Mutating a minibinder against D-alanyl carrier protein

The target is a D-alanyl carrier protein from Actinomycetes, or possibly one domain of it. The site is a largely helical surface with adjoining loops, where hydrophobic side chains lie among polar and charged ones.

Target sequence: MDVRAELTEFLSGATGDRIGPDEDYFARGLVNSLFALELVTFVERRFGLAVEVEDLDLDHFRTINRLTDFVHMKTAA

Starting binder, 74 residues long: PSEAEELVEEAIEELVELAAQGGTIEGLREIAEKYNEALEEPLEEESPEVEERIFVKLFKALHKVQKKIEANNQ

Computed backbone of the complex, before any changes:
Amino acid sequence: MDVRAELTEFLSGATGDRIGPDEDYFARGLVNSLFALELVTFVERRFGLAVEVEDLDLDHFRTINRLTDFVHMKTAA
Amino acid sequence: PSEAEELVEEAIEELVELAAQGGTIEGLREIAEKYNEALEEPLEEESPEVEERIFVKLFKALHKVQKKIEANNQ
């Protein structure tokens, strides 16, 4: 399973924009809190993990690479 | 408190009420859409750091209520 590729596909499809792996899509205004919620739901269901309220740090979610690292961290635990 | 902070507090109150009344994910989405639209201009008046804090506050509230609704549906 290629986590980065899956996240790239989801974010590009949902935003209608090509998003680079280190591109801060929050700073570009591509993500509001509803979309962030949908992103977390996708991550939980696609990768079989639970995202806790304590995990909701924008630094985890603001780029594809950071989110990829977060998924790997949660699945390795 | 700023206009944006007041709007987030109002959003949280609606979210808590939704969860208390056995609301649905559709209801959650409607509240989120309303307040994210209402926040667009007030957030432009905030520094980036304050904007991020307000975003995270609403995001965390949405997540908590979504989990509560999902638990009720199981």
């Amino acid at each position: 399973m290629d986590v980065r590729a899956e996240l790239t596909e989801f974010l590009s499809g949902a935003t209608g924009d090509r998003i680079g792996p280190d591109e801060d899509y929050f700073a570009r205004g591509l993500v509001n809190s509803l979309f962030a919620l949908e992103l977390v739901t996708f991550v939980e269901r696609r990768f079989g993990l639970a995202v806790e309220v304590e995990d909701l740090d924008l630094d985890h979610f603001r780029t594809i690479n950071r989110l990829t690292d977060f998924v790997h961290m949660k699945t390795a635990a | 408190p700023s206009e944006a902070e007041e709007l987030v507090e109002e959003a949280i109150e609606e979210l808590v009420e939704l969860a208390a009344q056995g609301g649905t994910i559709e209801g959650l989405r409607e509240i989120a859409e309303k307040y994210n639209e209402a926040l667009e201009e007030p957030l432009e008046e905030e520094s980036p750091e304050v904007e991020e804090r307000i975003f995270v506050k609403l995001f965390k509230a949405l997540h908590k209520v979504q989990k509560k609704i999902e638990a009720n549906n199981q």

Every structure and outcome here is a model's prediction, not an experimental result.

The binder meets the site with two helices. Helix 2 lies against the target's Asn32, Ser33 and Leu34. Helix 3 runs from the target's Phe26 and Arg62, past Ala36, Leu37, Val40 and a loop bearing Val53 and Leu56, to Glu44 and Arg45. Each mutant is made from, and compared with, the best design so far, called the template. Mutations always refer to the binder.

Does Phe59Ile retain, exceed or fall short of the template's binding? Prediction: it retains it. Phe59, on helix 3, rests against the target's Ala36, Val40 and Leu56. Isoleucine trades Val40 for Ser33 and keeps the others, while the binder's Val56 gains contact with the target's Leu58. A smaller hydrophobic side chain seems sufficient here, but with no clear gain, the template stays.

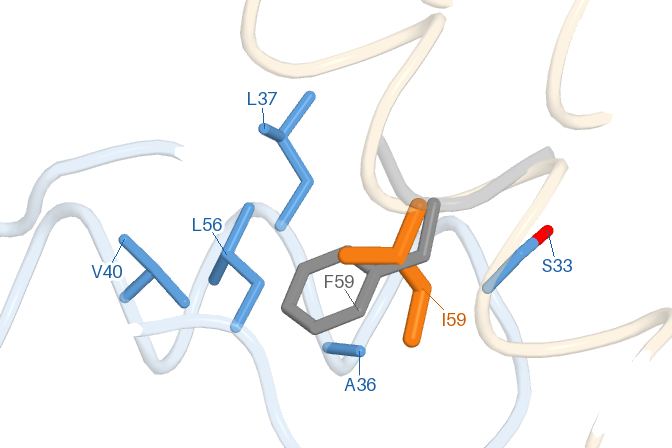
Phe59Ile beside the target's Ala36, Val40 and Leu56, with the old side chain gray, the new one orange and target residues blue. Dashes in these pictures mark polar contacts in a single prediction; the discussion ignores those that don't recur across predictions.

Does Phe55Lys + Leu58Ser + His63Phe + Lys67Ile affect binding? Prediction: it seems to, and binding weakens sharply. In the template, these helix 3 positions cover the target's Phe26, Ser33 and Val53 and form a salt bridge to its Glu44. The mutant cannot be placed reliably, so its contacts are unknown. Putting a charged lysine into Phe55's largely hydrophobic surroundings is one plausible cost, though no mutation can be singled out.

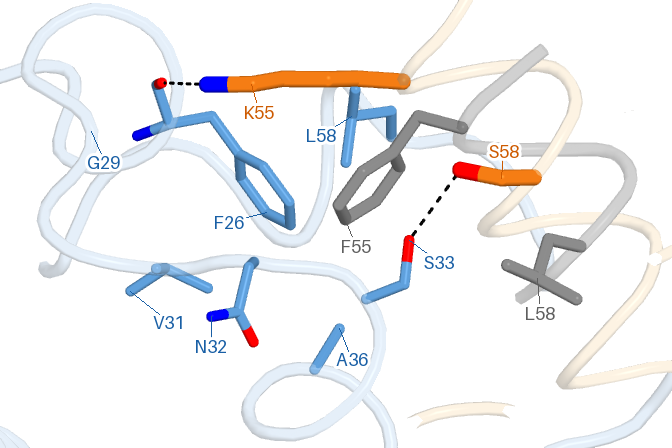
Phe55Lys + Leu58Ser, with the target's Phe26, Val31, Ser33 and Ala36.

Is Arg29Lys a neutral change for binding? Prediction: yes, neutral. On helix 2, Arg29 leans on the target's Leu34 and forms a salt bridge with its Glu38. Lysine keeps the leucine contact and loses the bridge, suggesting that this charge pair adds little. The template keeps arginine.

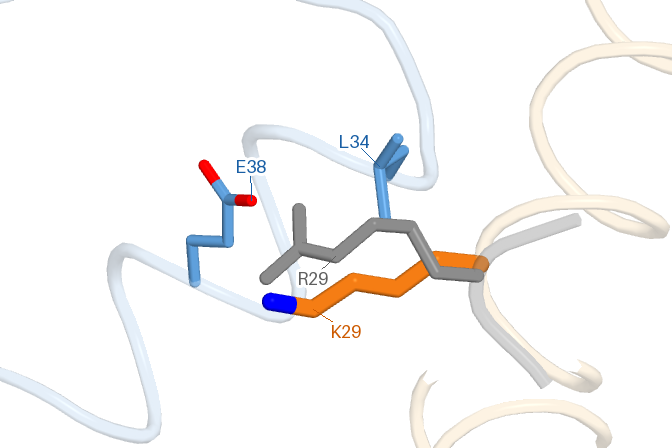
Arg29Lys, with the target's Leu34 and Glu38.

Does Glu33Ile + Val56Leu + Leu58Val + Leu62Phe bind less well than the template? Prediction: yes, less well. Position 33 on helix 2 still meets the target's Leu34, and position 56 on helix 3 still only grazes the surface. Further along helix 3, Val58 and Phe62 hardly reach the target's Ser33, and Phe62 only brushes its Leu37. The binder's Leu28 picks up that leucine, but His63 loses the target's Val53. A looser fit along helix 3 may explain the decline.

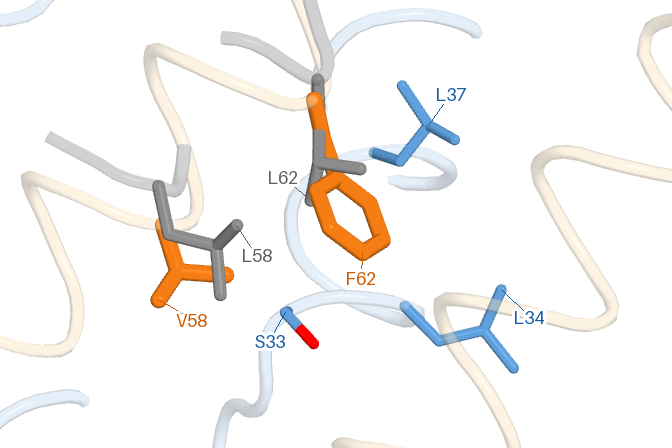
Leu58Val + Leu62Phe, with the target's Ser33, Leu34 and Leu37.

Does Glu52Asp + Val56Ala + Phe59Met + Gln66Ile match, beat or fall short of the template? Prediction: it falls far short. These helix 3 mutations leave no trustworthy bound structure. In the template, the binder's Glu52 pairs with the target's Arg62, and Gln66 hydrogen-bonds to the target's Thr41. Aspartate has a shorter reach and isoleucine's side chain cannot hydrogen-bond, so both links may suffer.

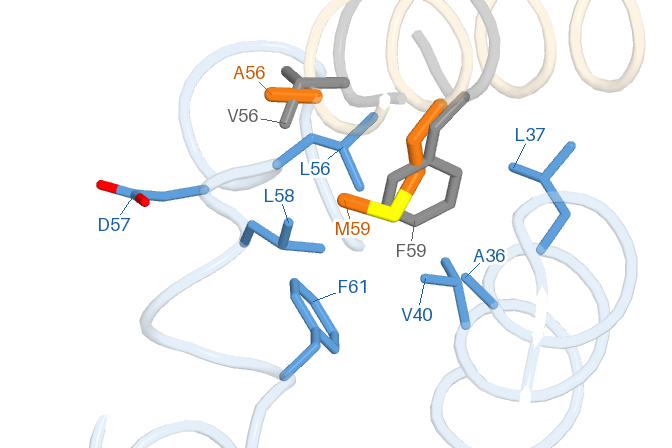
Val56Ala + Phe59Met, with the target's Ala36, Val40, Leu56 and Leu58.

Does Arg29Trp + Glu52Phe + Phe55His + Phe59Gln change how the binder holds the target? Prediction: apparently so, with much weaker binding. The set removes the charges on helices 2 and 3 that pair with the target's Glu38 and Arg62. It also replaces the phenylalanines over the target's Ala36 with more polar residues. Lost hydrophobic cover could matter, but the mutant's placement is too uncertain to tell.

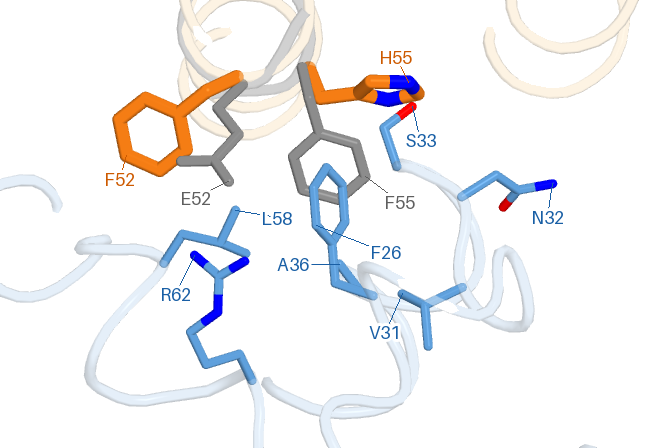
Glu52Phe + Phe55His overlaid on the template's pose, with the target's Phe26, Leu58 and Arg62.

Is Glu52Phe + Phe55Trp + Phe59His + Leu62Ile neutral for binding? Prediction: no, it is highly detrimental. On helix 3, the partner for the target's Arg62 disappears, a bulkier ring replaces the one beside the target's Phe26 and Val31, and position 59 becomes more polar. Crowding and poorly matched chemistry are both possible, although there is no dependable complex to inspect.

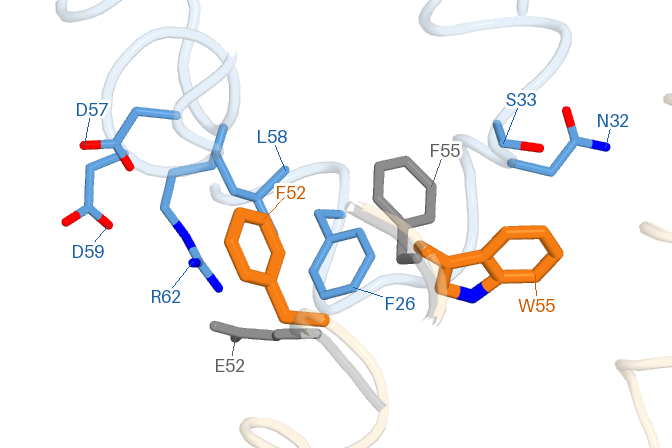
Glu52Phe + Phe55Trp overlaid on the template's pose, with the target's Phe26, Asn32, Leu58 and Arg62.

Does Glu70Asp bind less well than the template? Prediction: no, about as well. Glu70, near the end of helix 3, forms a salt bridge with the target's Arg45, whereas the shorter aspartate makes no lasting contact. Charge pairs at an interface's edge compete with water, which may be why this one seems dispensable. The template is unchanged.

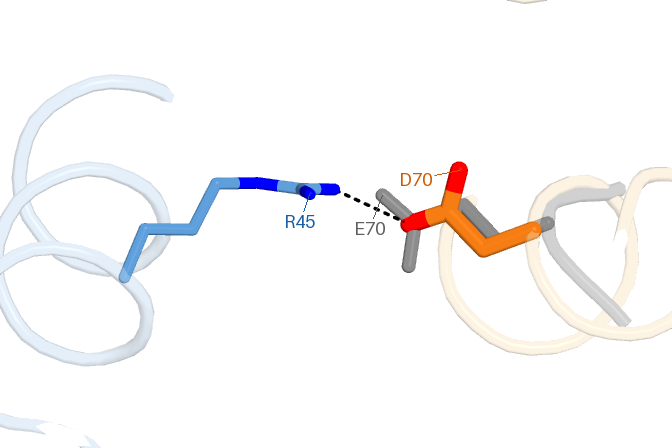
Glu70Asp, with the target's Arg45.

How does Asn36His + Leu58Lys + Leu62His + Gln66Leu compare with the template's binding? Prediction: it falls far below it. In the template, Asn36 on helix 2 hydrogen-bonds to the target's Ser33, both helix 3 leucines touch that serine, and Gln66 bonds to the target's Thr41. Changing so much around one small residue may spoil the fit, but the model cannot say where this mutant sits.

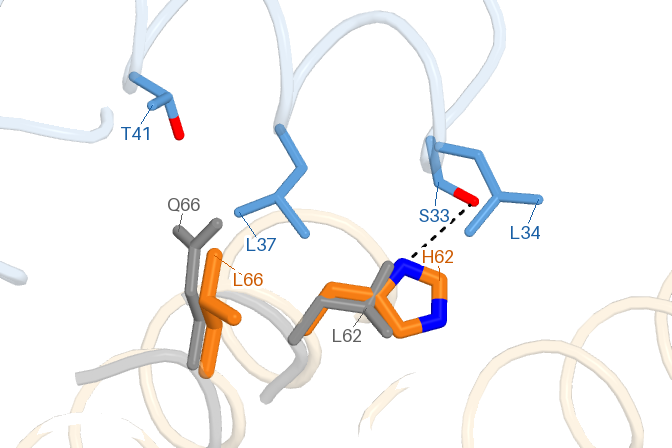
Leu62His + Gln66Leu, with the target's Ser33, Leu37 and Thr41.

Does Glu52Leu + Val56His + Leu58Arg + Leu62Pro alter binding? Prediction: it seems to, and binding drops steeply. Proline lacks the backbone hydrogen that a helix relies on, so it could distort helix 3 where Leu62 meets the target's Ser33 and Leu37. The charge facing the target's Arg62 goes too. With no reliable arrangement for the mutant, either explanation remains a guess.

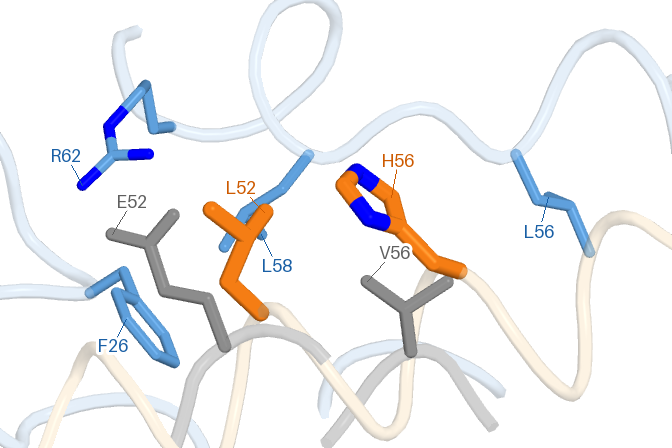
Glu52Leu + Val56His overlaid on the template's pose, with the target's Phe26, Leu56, Leu58 and Arg62.

Is Lys60Gln neutral as far as binding goes? Prediction: yes, it is. Both side chains extend from helix 3 to lie against the target's Val53 and Leu56. The contact probably depends on their carbon stems more than on a positive charge. Lysine stays in the template.

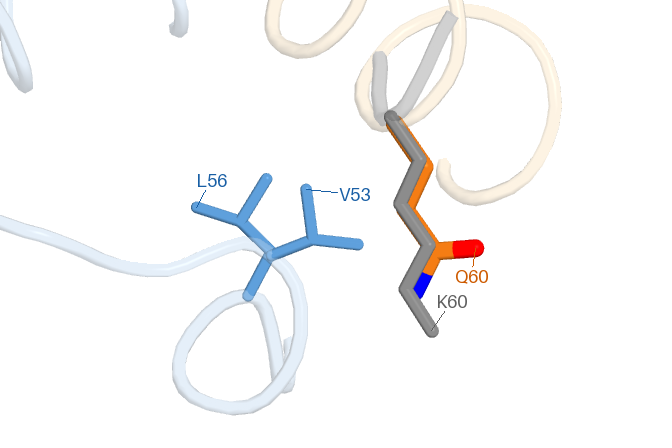
Lys60Gln, with the target's Val53 and Leu56.

Is Asn36Arg a weaker binder than the template? Prediction: yes, it is weaker. From helix 2, Asn36 touches the target's Asn32 and hydrogen-bonds to both the backbone and side chain of its Ser33. Arginine keeps the Asn32 contact but loses those bonds, and a new contact between the binder's Val56 and the target's Leu58 does not appear to compensate. The short amide probably suits the serine's geometry better.

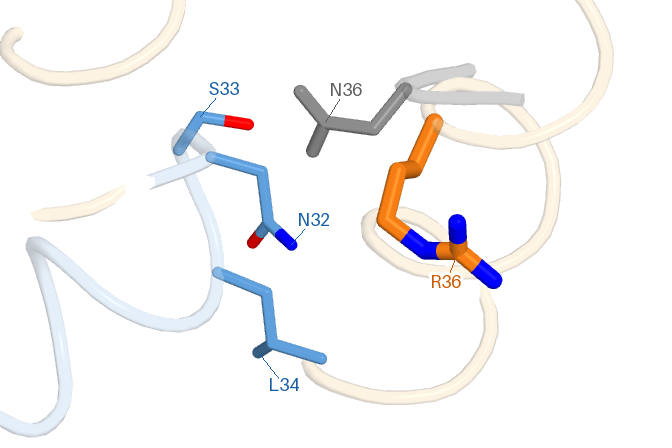
Asn36Arg, with the target's Asn32, Ser33 and Leu34.

Does Asn36Leu + Phe55Ser + Phe59Asp + Gln66Ser keep, raise or lower the template's binding? Prediction: it lowers it greatly. The set removes the amides that bond to the target's Ser33 and Thr41, along with the helix 3 rings covering its Phe26, Ala36 and Val40. No convincing complex emerges. Burying aspartate against hydrophobic residues would likely be costly, though its share cannot be separated.

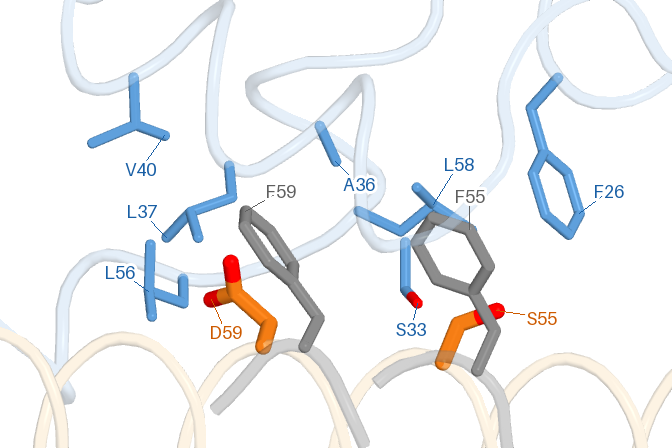
Phe55Ser + Phe59Asp overlaid on the template's pose, with the target's Phe26, Ala36, Val40 and Leu56.

Does Phe55Tyr affect binding? Prediction: it seems to, and binding weakens. Phe55, on helix 3, nestles among the target's Phe26, Val31, Asn32, Ser33, Ala36 and Leu58. Tyrosine holds only Phe26 and Asn32, suggesting that the pocket accommodates its hydroxyl poorly. The binder's Leu28, Val56 and His63 gain contacts with the target's Leu37, Leu58 and Val51 respectively, apparently without making up the difference.

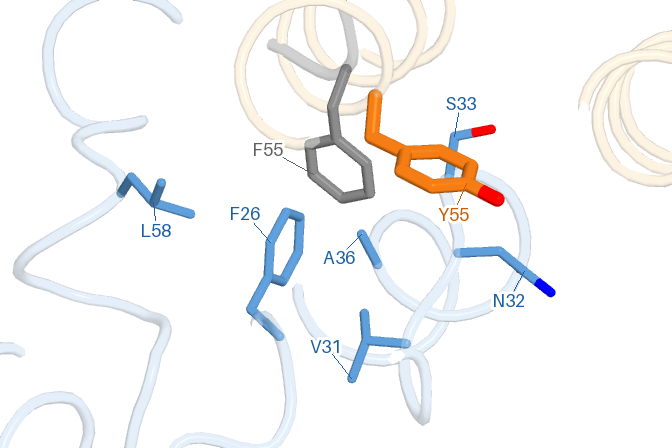
Phe55Tyr, with the target's Phe26, Val31, Asn32, Ala36 and Leu58.

Is His63Phe a neutral change? Prediction: no, it is beneficial. His63, on helix 3, hydrogen-bonds to the backbone of the target's Val51 and touches its Val53 and Leu56. Phenylalanine gives up the bond but spreads across the target's Leu37, Val40, Val51, Glu52, Val53 and Leu56. Filling this mostly hydrophobic space between helix and loop seems to outweigh both the lost bond and the binder's Leu62 parting from the target's Leu37.

This mutant becomes the template. The same mutation appears earlier alongside Phe55Lys + Leu58Ser + Lys67Ile, where its companions presumably mask the benefit.

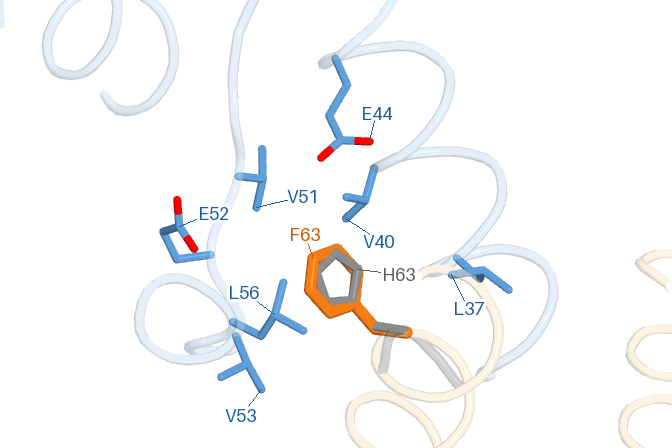
His63Phe, with the target's Leu37, Val40, Val51, Val53 and Leu56.

Does Glu33Asn + Glu51Arg + Leu58Met + Phe59Leu bind less well than the new template? Prediction: no, it binds better. On helix 3, Leu59 keeps the target's Ala36, Leu37 and Leu56 but releases Val40, Met58 stays against the target's Ser33, and position 51 has no consistent contact before or after. On helix 2, Asn33 only skims the target's Leu34, which glutamate rests against.

Relative to the template, the binder's Arg29, Phe55 and Val56 gain contacts with the target's Leu34, Val31 and Leu58 respectively. The interface may settle more snugly, but the mutated residues' own contacts do not explain the gain, and none can take the credit alone. All four mutations join the template.

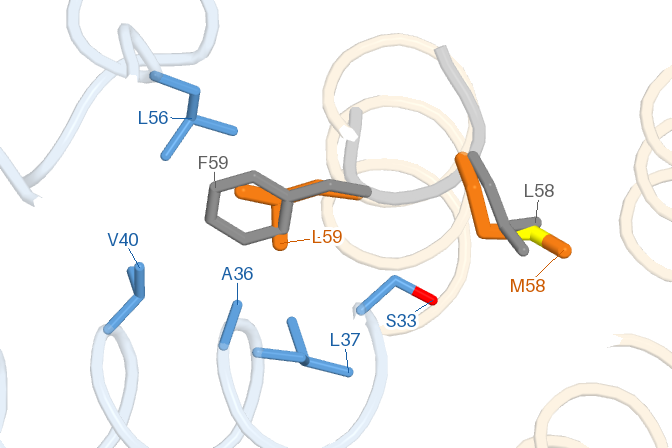
Leu58Met + Phe59Leu, with the target's Ser33, Ala36, Leu37, Val40 and Leu56.

Does Gln66Lys retain, exceed or fall short of this template's binding? Prediction: it retains it. Gln66, on helix 3, touches the target's Leu37 and hydrogen-bonds to its Thr41. Lysine touches both without the bond and brings a positive charge near the target's Arg45, whose salt bridge with the binder's Glu70 disappears. This edge seems forgiving, as Glu70Asp also suggests. The template keeps glutamine.

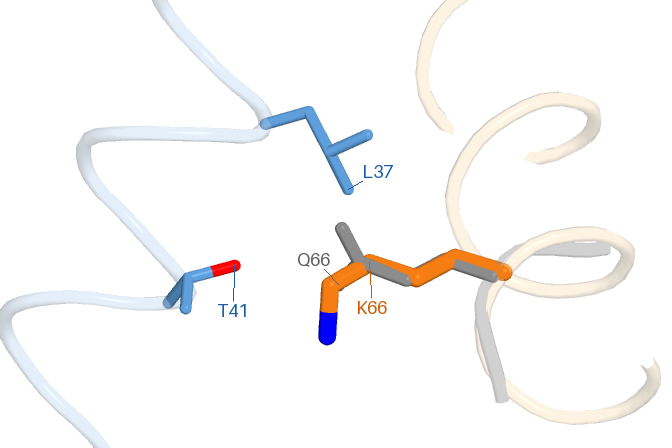
Gln66Lys, with the target's Leu37 and Thr41.

The best design overall carries Glu33Asn + Glu51Arg + Leu58Met + Phe59Leu + His63Phe. It is predicted to bind far better than the starting binder, and its interface is modelled with confidence.

Final sequence: PSEAEELVEEAIEELVELAAQGGTIEGLREIANKYNEALEEPLEEESPEVRERIFVKMLKALFKVQKKIEANNQ

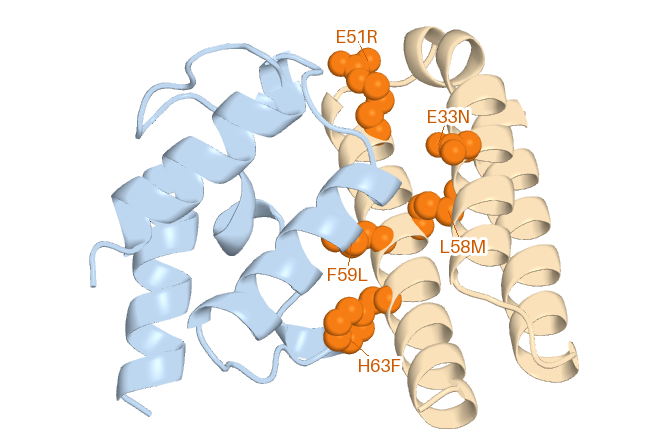
The whole final complex, with the target pale blue, the binder pale orange and side chains that differ from the start as orange spheres.

For this target, the predictions favor a hydrophobic stripe along binder helix 3. Phenylalanine suits position 55, beside the target's Phe26 and Val31, and position 63, between the target's Leu37 and Val40 and its Val51 to Leu56 loop. Binder position 59 accepts phenylalanine, isoleucine or leucine. On helix 2, the predictions favor asparagine at position 36, where it can hydrogen-bond to the target's Ser33.

Around that core, the best design has the binder's Met58 and Leu62 against the target's Ser33, and the binder's Glu52 paired with the target's Arg62, though none of these positions is tested alone. Binder positions 29, 60, 66 and 70 each tolerate the single polar or charged substitution tried. The predictions argue against tyrosine at 55, arginine at 36, and combinations that put charged or polar residues, or proline, into the hydrophobic face of helix 3.